# Designing a nanobody against an HPt domain

A histidine gives this target its name: the protein is a histidine-containing phosphotransfer (HPt) domain from Tindallia californiensis. The binder was a nanobody, and each trial edited the best version so far, called the working design. All structures and outcomes were computed, and none came from an experiment.

Target sequence: MVMIDIERFMNEAEIDQETARELYGLFLDDLVQQKDSLEKQIRMKDVSEICRTVHSIKGIAGTYYACQLEKKAAFVERVILSRELFPADQCDALLEEIIKTIHDTKMIMER

Starting nanobody: QVQLQESGGGLVQAGGSLRLSCAASGNIDRNALMGWYRQAPGKEREFVAAISLRGSTAYADSVKGRFTISRDNAKNTVYLQMNSLKPEDTAVYYCASNLRHYWGQGTQVTVSS

This is the structural model for those sequences.
Amino acid sequence: MVMIDIERFMNEAEIDQETARELYGLFLDDLVQQKDSLEKQIRMKDVSEICRTVHSIKGIAGTYYACQLEKKAAFVERVILSRELFPADQCDALLEEIIKTIHDTKMIMER
Amino acid sequence: QVQLQESGGGLVQAGGSLRLSCAASGNIDRNALMGWYRQAPGKEREFVAAISLRGSTAYADSVKGRFTISRDNAKNTVYLQMNSLKPEDTAVYYCASNLRHYWGQGTQVTVSS
């Protein structure tokens, strides 16, 4: 299963593969920082900040066509907005998807 | 719902410098990847440079070392400093948010020999 649609990213951004690898480096840096922030926010159960971080992850995942990550972040955002509860299980699932996406991004950059 | 306004283009002699600006307004995504593209007459639009919210940058090979992208998040403005300009840099320069999701109207840069 393709976790990141690099062909679509390249076509939509009108760039070659080498430029795309460079841009995925920017994505990787942002994902690592967002993961660290989200982990801290989850420990503090800071639902307001979790929602902001999840929204940001949804946005960058969409920009880079990391489709599963985008879907998972959108789901967590909806749960927070609709239930007004700390969504521990959904946050953990999102962290797992971030880790997978980081791994896949590194593989794209090494090709 | 994002509006982008480019400025700073003009006519310059080869070897000269120009600085382009792109002011963003509207519903701005705080994680927006901002960038510049250009299109010369009869050619396809091409990527020039991009900058993340955190300031990390990427450049097309043809402009590395000559162009510098920067941003001022407080003003929602992105800049492209263009040094050592060549006639081959002649193009309409477009600001883009999330690469190609939102576009400005473009600003003409003409480099004479």
């Amino acid at each position: 299963m393709v976790m990141i649609d690099i062909e679509r990213f390249m076509n939509e951004a009108e760039i070659d593969q080498e430029t795309a690898r460079e841009l995925y480096g920017l994505f990787l840096d942002d994902l690592v920082q967002q993961k660290d922030s989200l982990e801290k926010q989850i420990r503090m159960k800071d639902v307001s900040e979790i929602c902001r971080t999840v929204h940001s992850i949804k946005g960058i995942a969409g920009t880079y066509y990391a489709c599963q990550l985008e879907k998972k972040a959108a789901f967590v955002e909806r749960v927070i907005l609709s239930r007004e509860l700390f969504p521990a299980d959904q946050c953990d699932a999102l962290l797992e998807e971030i880790i997978k996406t980081i791994h896949d991004t590194k593989m794209i950059m090494e090709r | 719902q994002v509006q982008l306004q480019e400025s700073g283009g003009g006519l310059v002699q080869a070897g000269g410098s120009l600085r382009l600006s792109c002011a963003a307004s509207g519903n701005i995504d705080r994680n927006a990847l901002m960038g510049w593209y250009r299109q010369a007459p009869g050619k396809e639009r091409e990527f020039v440079a991009a900058i993340s919210l955190r300031g990390s940058t990427a450049y097309a090979d043809s402009v590395k070392g000559r162009f510098t992208i920067s941003r001022d998040n407080a003003k929602n403005t992105v800049y492209l400093q263009m040094n050592s300009l060549k006639p081959e840099d002649t193009a309409v320069y477009y600001c883009a948010s999330n690469l190609r999701h939102y576009w400005g109207q473009g600003t003409q840069v003409t480099v004479s020999s």

Residues are numbered sequentially along each chain, without an antibody numbering scheme. Edits always refer to the binder, whose complementarity-determining loops are CDR1, CDR2 and CDR3.

## Trial 1: Leu33Pro

Given Leu33Pro in CDR1, the binder was predicted to bind far worse. Leucine had grazed target Leu26 and Tyr64, whereas proline rested against target Thr63. Proline's short reach and constrained backbone may have suited this position poorly.

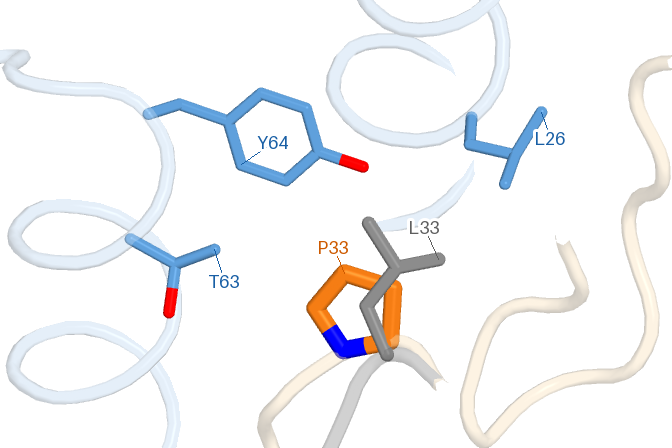
Leu33Pro beside target Leu26, Thr63 and Tyr64, with the old side chain gray, the new one orange and target residues blue. Each close-up shows one of several predicted models, with close polar atoms joined by dashes; some don't hold up in repeat predictions, and the text doesn't count them.

## Trial 2: Arg30Asp, Leu33Ile, Ala58Asn, Arg100Lys

Together, Arg30Asp, Leu33Ile, Ala58Asn and Arg100Lys were a large loss for predicted binding. Binder Asp30 and Asn58 gained hydrogen bonds to target His55 and Glu22, respectively, while Ile33 made only glancing contacts. In CDR3, lysine retained neither arginine's hydrogen bond to the target Glu12 backbone nor its salt bridge with target Glu14. No single edit could be blamed.

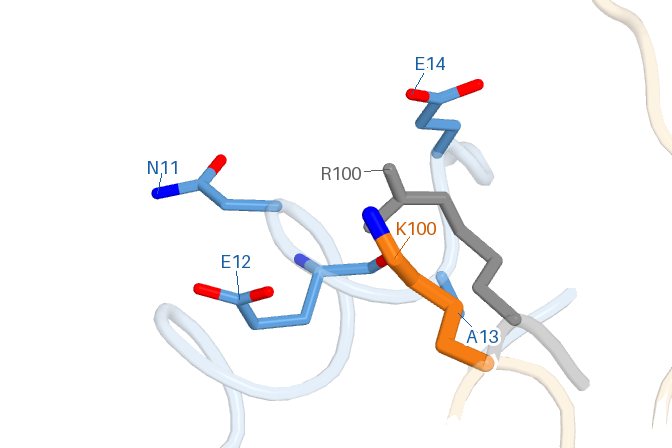
Arg100Lys near target Glu12, Ala13 and Glu14.

## Trial 3: Leu99Ile

The binder was modified through Leu99Ile in CDR3, and its predicted affinity held steady. Both isomers packed against target Phe9 and Ala13, suggesting that this nonpolar patch accepted either shape.

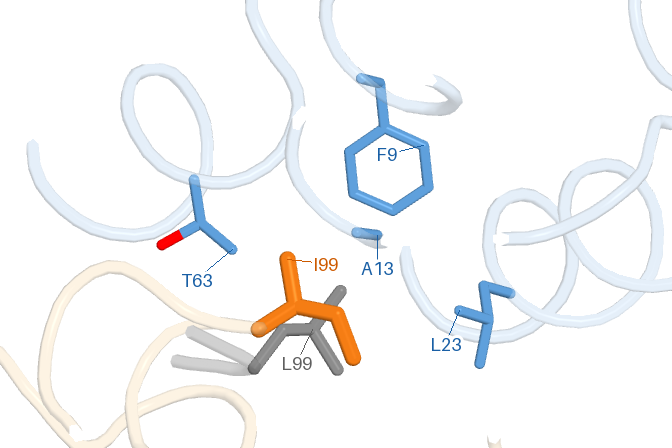
Leu99Ile beside target Phe9 and Ala13.

## Trial 4: Leu33Met

With Leu33Met in place, modelled binding was weaker than for the working design. Methionine sat more snugly against target Leu26 and Tyr64 than leucine had, but binder Ala58 lost its contact with target Leu23, and binder Arg100 its packing against target Glu12. The local gain may have cost fit elsewhere.

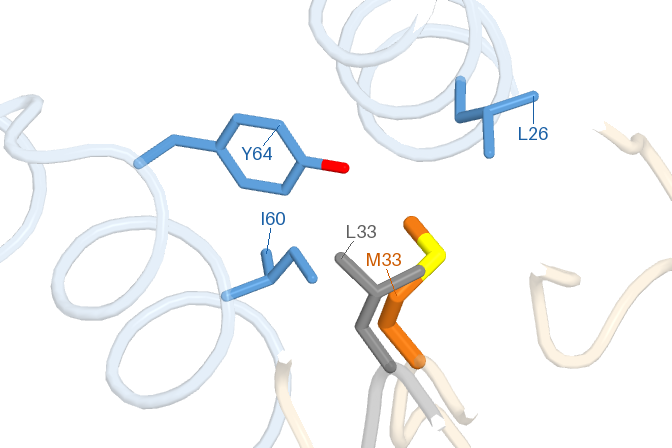
Leu33Met beside target Leu26 and Tyr64.

## Trial 5: Arg30Glu, Arg54Tyr, Ser56Thr, Leu99Pro

The net result of Arg30Glu, Arg54Tyr, Ser56Thr and Leu99Pro was poorer predicted binding. In CDR2, Tyr54 traded a salt bridge with target Asp30 for packing and a hydrogen bond to target Gln34. Pro99 met target Thr63 instead of Ala13, while binder Glu30 and Thr56 made little or no contact. The whole binder also shifted, obscuring the individual effects.

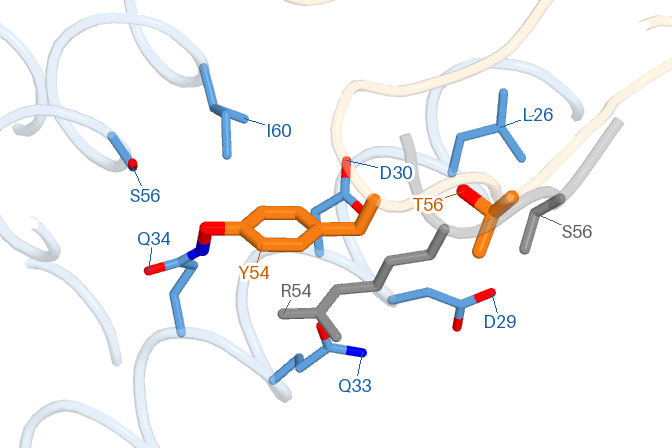
Arg54Tyr and Ser56Thr near target Leu26, Asp30, Gln33 and Gln34.

## Trial 6: Leu33Val, Tyr59Ala, Asn98Gln, Leu99Phe

With Leu33Val, Tyr59Ala, Asn98Gln and Leu99Phe, predicted binding held steady. Phe99 extended leucine's contacts to target Leu23, Thr63 and Tyr64. Val33 leaned on target Tyr64, Gln98 hydrogen-bonded to target Thr63, and position 59 still only brushed target Glu22. The added contacts brought no net benefit, and the starting nanobody remained the working design.

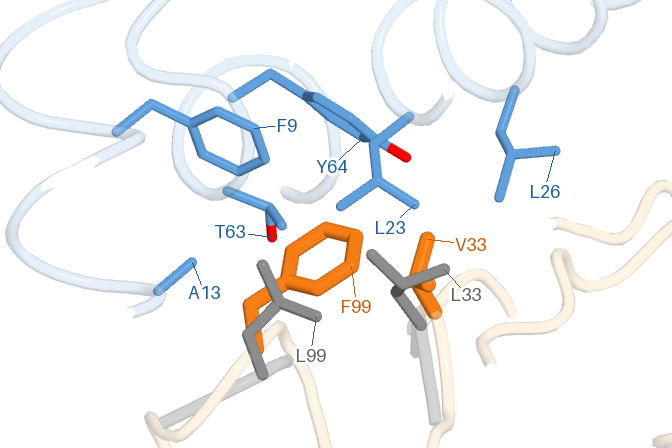
Leu99Phe and Leu33Val among target Phe9, Leu23, Thr63 and Tyr64.

## Trial 7: Arg54Leu

Given Arg54Leu in CDR2, the binder was expected to bind better. Leucine gave up the salt bridge but packed against target Asp30 and Gln33, while binder Leu33 and Asn98 settled against target Thr63. Exposed salt bridges often contribute little because water competes for both charges, so a compact nonpolar side chain may have fitted better. The edit was carried forward.

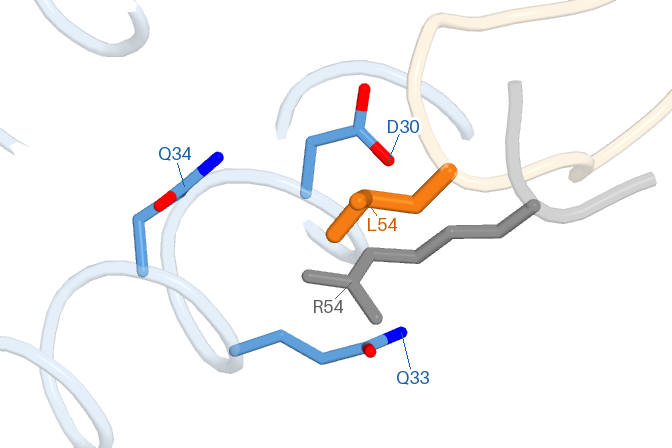
Arg54Leu beside target Asp30, Gln33 and Gln34.

## Trial 8: Asp29Met, Leu33Thr, Ser52His, Leu53Arg

The combination of Asp29Met, Leu33Thr, Ser52His and Leu53Arg was a loss for predicted binding. In CDR2, His52 kept serine's hydrogen bond to target Asp30, and Arg53 added a salt bridge there, with hydrogen bonds to target Gln34 and Ser56. In CDR1, Met29 had no stable partner, and Thr33 lost leucine's packing against target Thr63 and Tyr64. That loss may have outweighed the polar gains, although the edits were not separated.

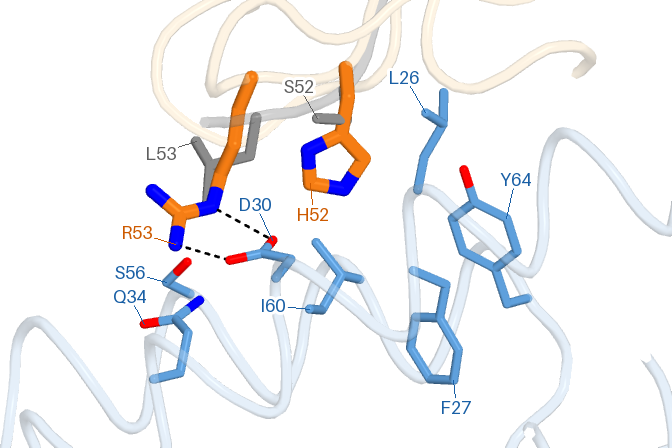
Ser52His and Leu53Arg near target Leu26, Asp30, Gln34 and Ser56.

## Trial 9: Leu33Ile

The binder received Leu33Ile alone, and its predicted affinity fell sharply. Isoleucine only skimmed target Thr63 and Tyr64, where leucine had packed, and binder Arg100 lost its hydrogen bonds to target Thr63 and Tyr65. Since these side chains are equal in size, shape probably mattered. Branching next to the backbone was not a full explanation, because valine had been tolerated alongside other edits in trial 6.

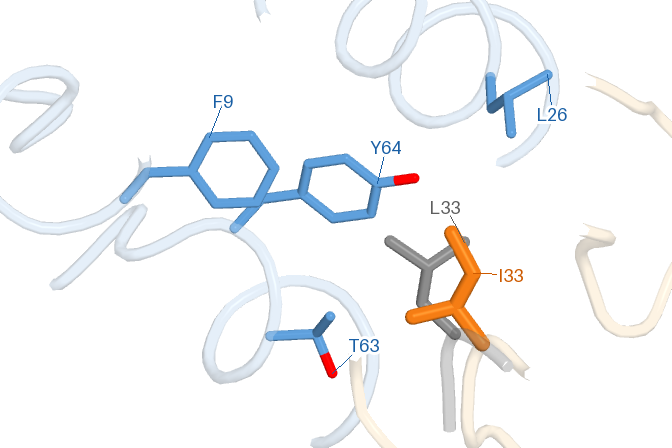
Leu33Ile beside target Leu26, Thr63 and Tyr64.

## Trial 10: Ala58Trp

With Ala58Trp in CDR2, modelled binding was stronger than for the working design. Alanine had touched target Glu22 and Leu26. Tryptophan also covered target Thr19 and Leu23 and hydrogen-bonded to target Glu22, although binder Lys64 lost its salt bridge to that glutamate. Covering more of this partly nonpolar helix face probably helped, and the edit was kept.

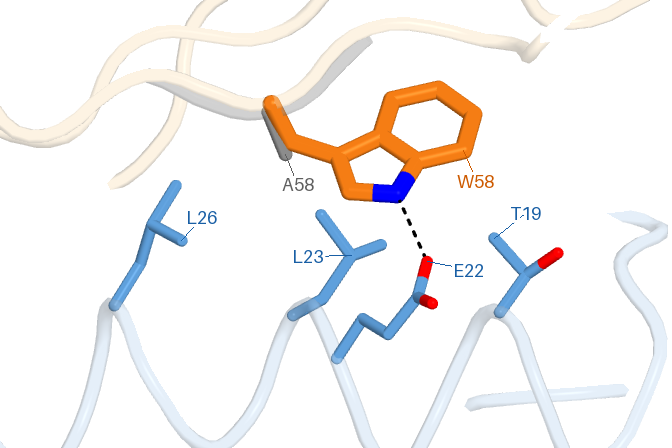
Ala58Trp against target Thr19, Glu22, Leu23 and Leu26.

## Trial 11: Ala32Val, Ser52Asn, Ser56Gly, Trp58Val

Taken together, Ala32Val, Ser52Asn, Ser56Gly and Trp58Val improved predicted binding. Val32 packed against target Gly59 and Ile60, where alanine had met Ile60 and Thr63. Asn52 kept the hydrogen bond to target Asp30 and added packing, while Gly56 gave up a hydrogen bond to target Asp29. Val58 still covered target Glu22, Leu23 and Leu26, and binder Leu33 and Leu99 now reached target Leu23 too. Credit belonged to the set, which entered the working design.

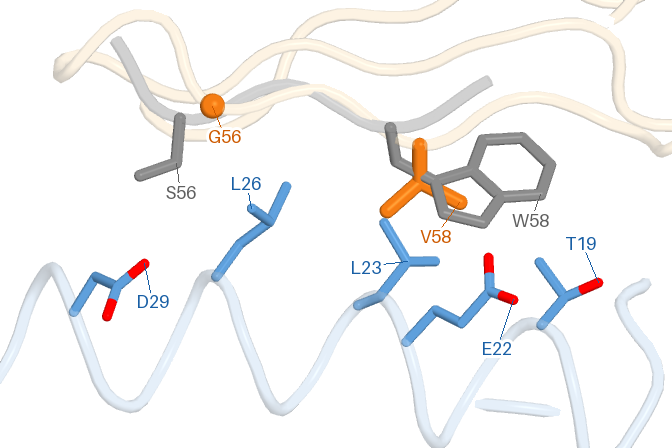
Trp58Val and Ser56Gly near target Glu22, Leu23, Leu26 and Asp29.

## Trial 12: Leu53Arg

With Leu53Arg alone, predicted binding was essentially unchanged. Leucine had lacked a stable partner, and arginine formed a salt bridge with target Asp30. Binder Asn52, however, lost its hydrogen bond to that aspartate, so one interaction may simply have replaced another.

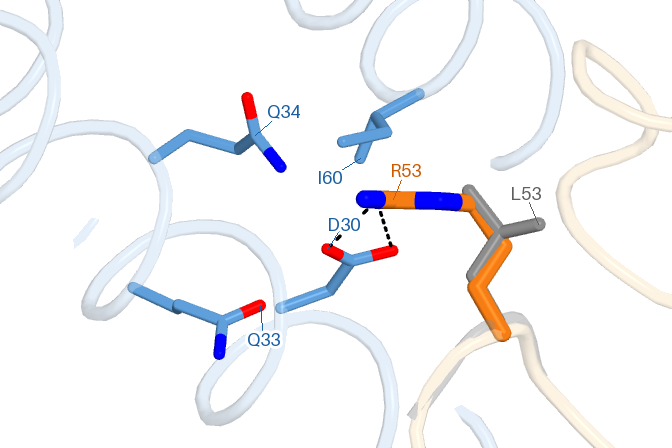
Leu53Arg near target Asp30, Gln33 and Gln34.

## Trial 13: Arg30Asp

Given Arg30Asp in CDR1, the binder was expected to bind no differently. Arginine had made no lasting contact, and aspartate only grazed target His55, while binder Asp29 lost its hydrogen bond to that histidine. Charge at this peripheral position seemed to matter little.

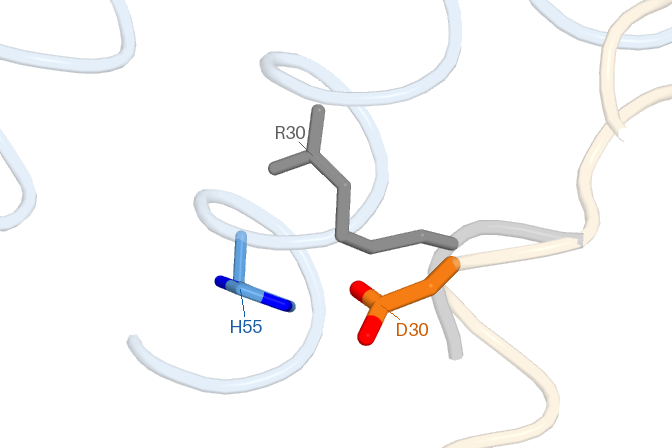
Arg30Asp near target His55.

## Trial 14: His101Asp

His101Asp in CDR3 was neutral for predicted binding. Histidine had just brushed target Glu14, and aspartate made no consistent contact, so there was probably little to lose.

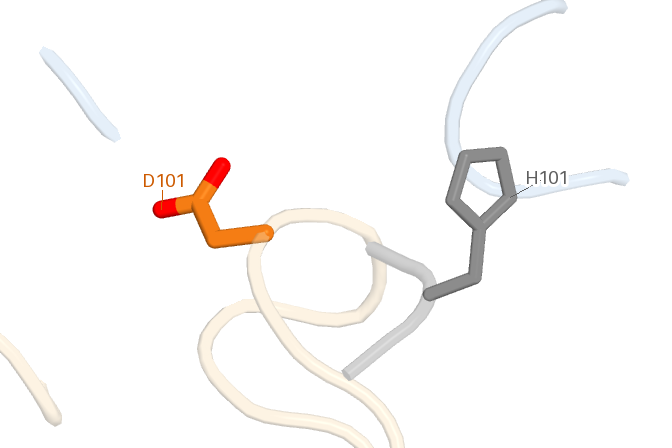
His101Asp, with the old binder laid onto the new pose and no target residue close enough to draw.

## Trial 15: Arg100Tyr

The binder was altered by Arg100Tyr, and its modelled affinity stayed level. Arginine had hydrogen-bonded to target Tyr65 and the backbone of target Gly62 and Thr63. Tyrosine kept the Thr63 bond and spread its packing to target Phe9, Glu12 and Ala13. Broader packing may have offset the lost bonds.

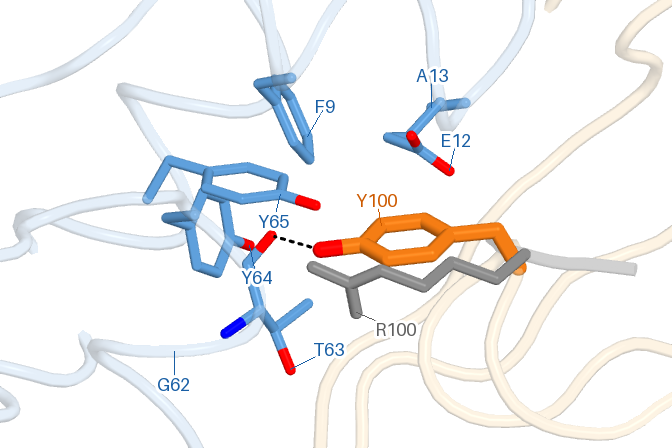
Arg100Tyr among target Phe9, Ala13, Gly62, Thr63 and Tyr65.

## Trial 16: Asp29His, Asn52Arg, Leu54Trp, Thr57Gln

With Asp29His, Asn52Arg, Leu54Trp and Thr57Gln in place, predicted binding was far weaker than for the working design. Arg52 formed a salt bridge with target Asp30, but Trp54 lost leucine's packing against target Asp29 and Gln33. His29 no longer engaged target His55, and position 57 remained marginal. Bulk in CDR2 may have spoiled the fit, though no edit was isolated.

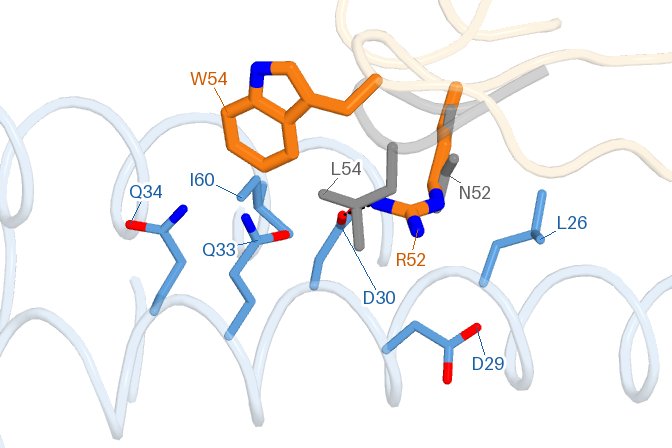
Asn52Arg and Leu54Trp near target Leu26, Asp29, Asp30 and Gln33.

## Trial 17: Asp29Gly

With Asp29Gly in CDR1, predicted binding held steady. Glycine gave up both the hydrogen bond and the packing against target His55, suggesting that this contact was dispensable.

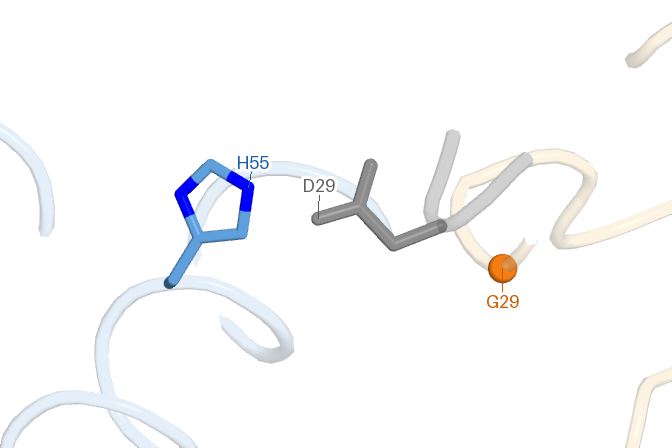
Asp29Gly near target His55.

## What the target wants from a binder

The best design emerged from trial 11 and differed from the start by Ala32Val, Ser52Asn, Arg54Leu, Ser56Gly and Ala58Val. It was predicted to bind far better than the starting nanobody, with a confidently modelled interface.

Final nanobody: QVQLQESGGGLVQAGGSLRLSCAASGNIDRNVLMGWYRQAPGKEREFVAAINLLGGTVYADSVKGRFTISRDNAKNTVYLQMNSLKPEDTAVYYCASNLRHYWGQGTQVTVSS

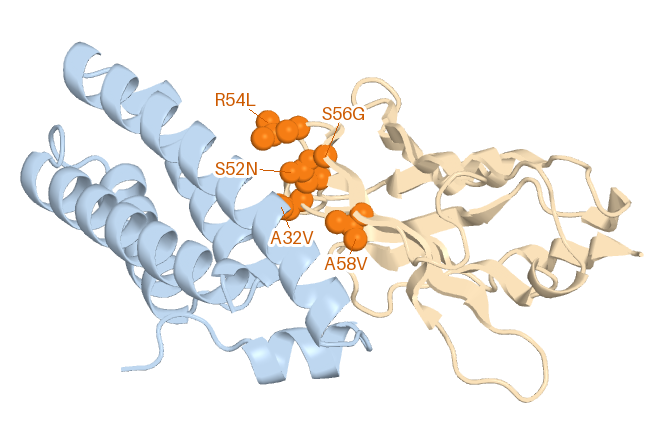
The final complex, with the target pale blue, the binder pale orange and side chains that differ from the start as orange spheres.

The predictions favored nonpolar coverage of the helical surface around target Leu23, Leu26, Thr63 and Tyr64. Binder position 33 was sensitive to shape and did best with leucine. Position 58 suited a hydrophobic residue larger than alanine, with tryptophan helping alone and valine serving in the final combination. Position 54 preferred leucine to arginine, and position 99 accepted leucine or isoleucine against target Ala13.

Around this core, binder Val32 covered target Gly59 and Ile60, Asn52 hydrogen-bonded to target Asp30, and Asn98 to target Thr63. Position 100 accepted arginine or tyrosine against target Thr63 and Tyr65. The unedited framework residues Tyr37, Arg45 and Phe47 met the target around Ala13, Glu14 and Ile15.

The predictions argued against proline, isoleucine or methionine at binder position 33 and, less firmly, against aromatic residues at 54, which appeared only in combinations. They offered little reward for adding salt bridges to target Asp30, preserving the bond to target His55, or changing the charge at binder positions 30 and 101.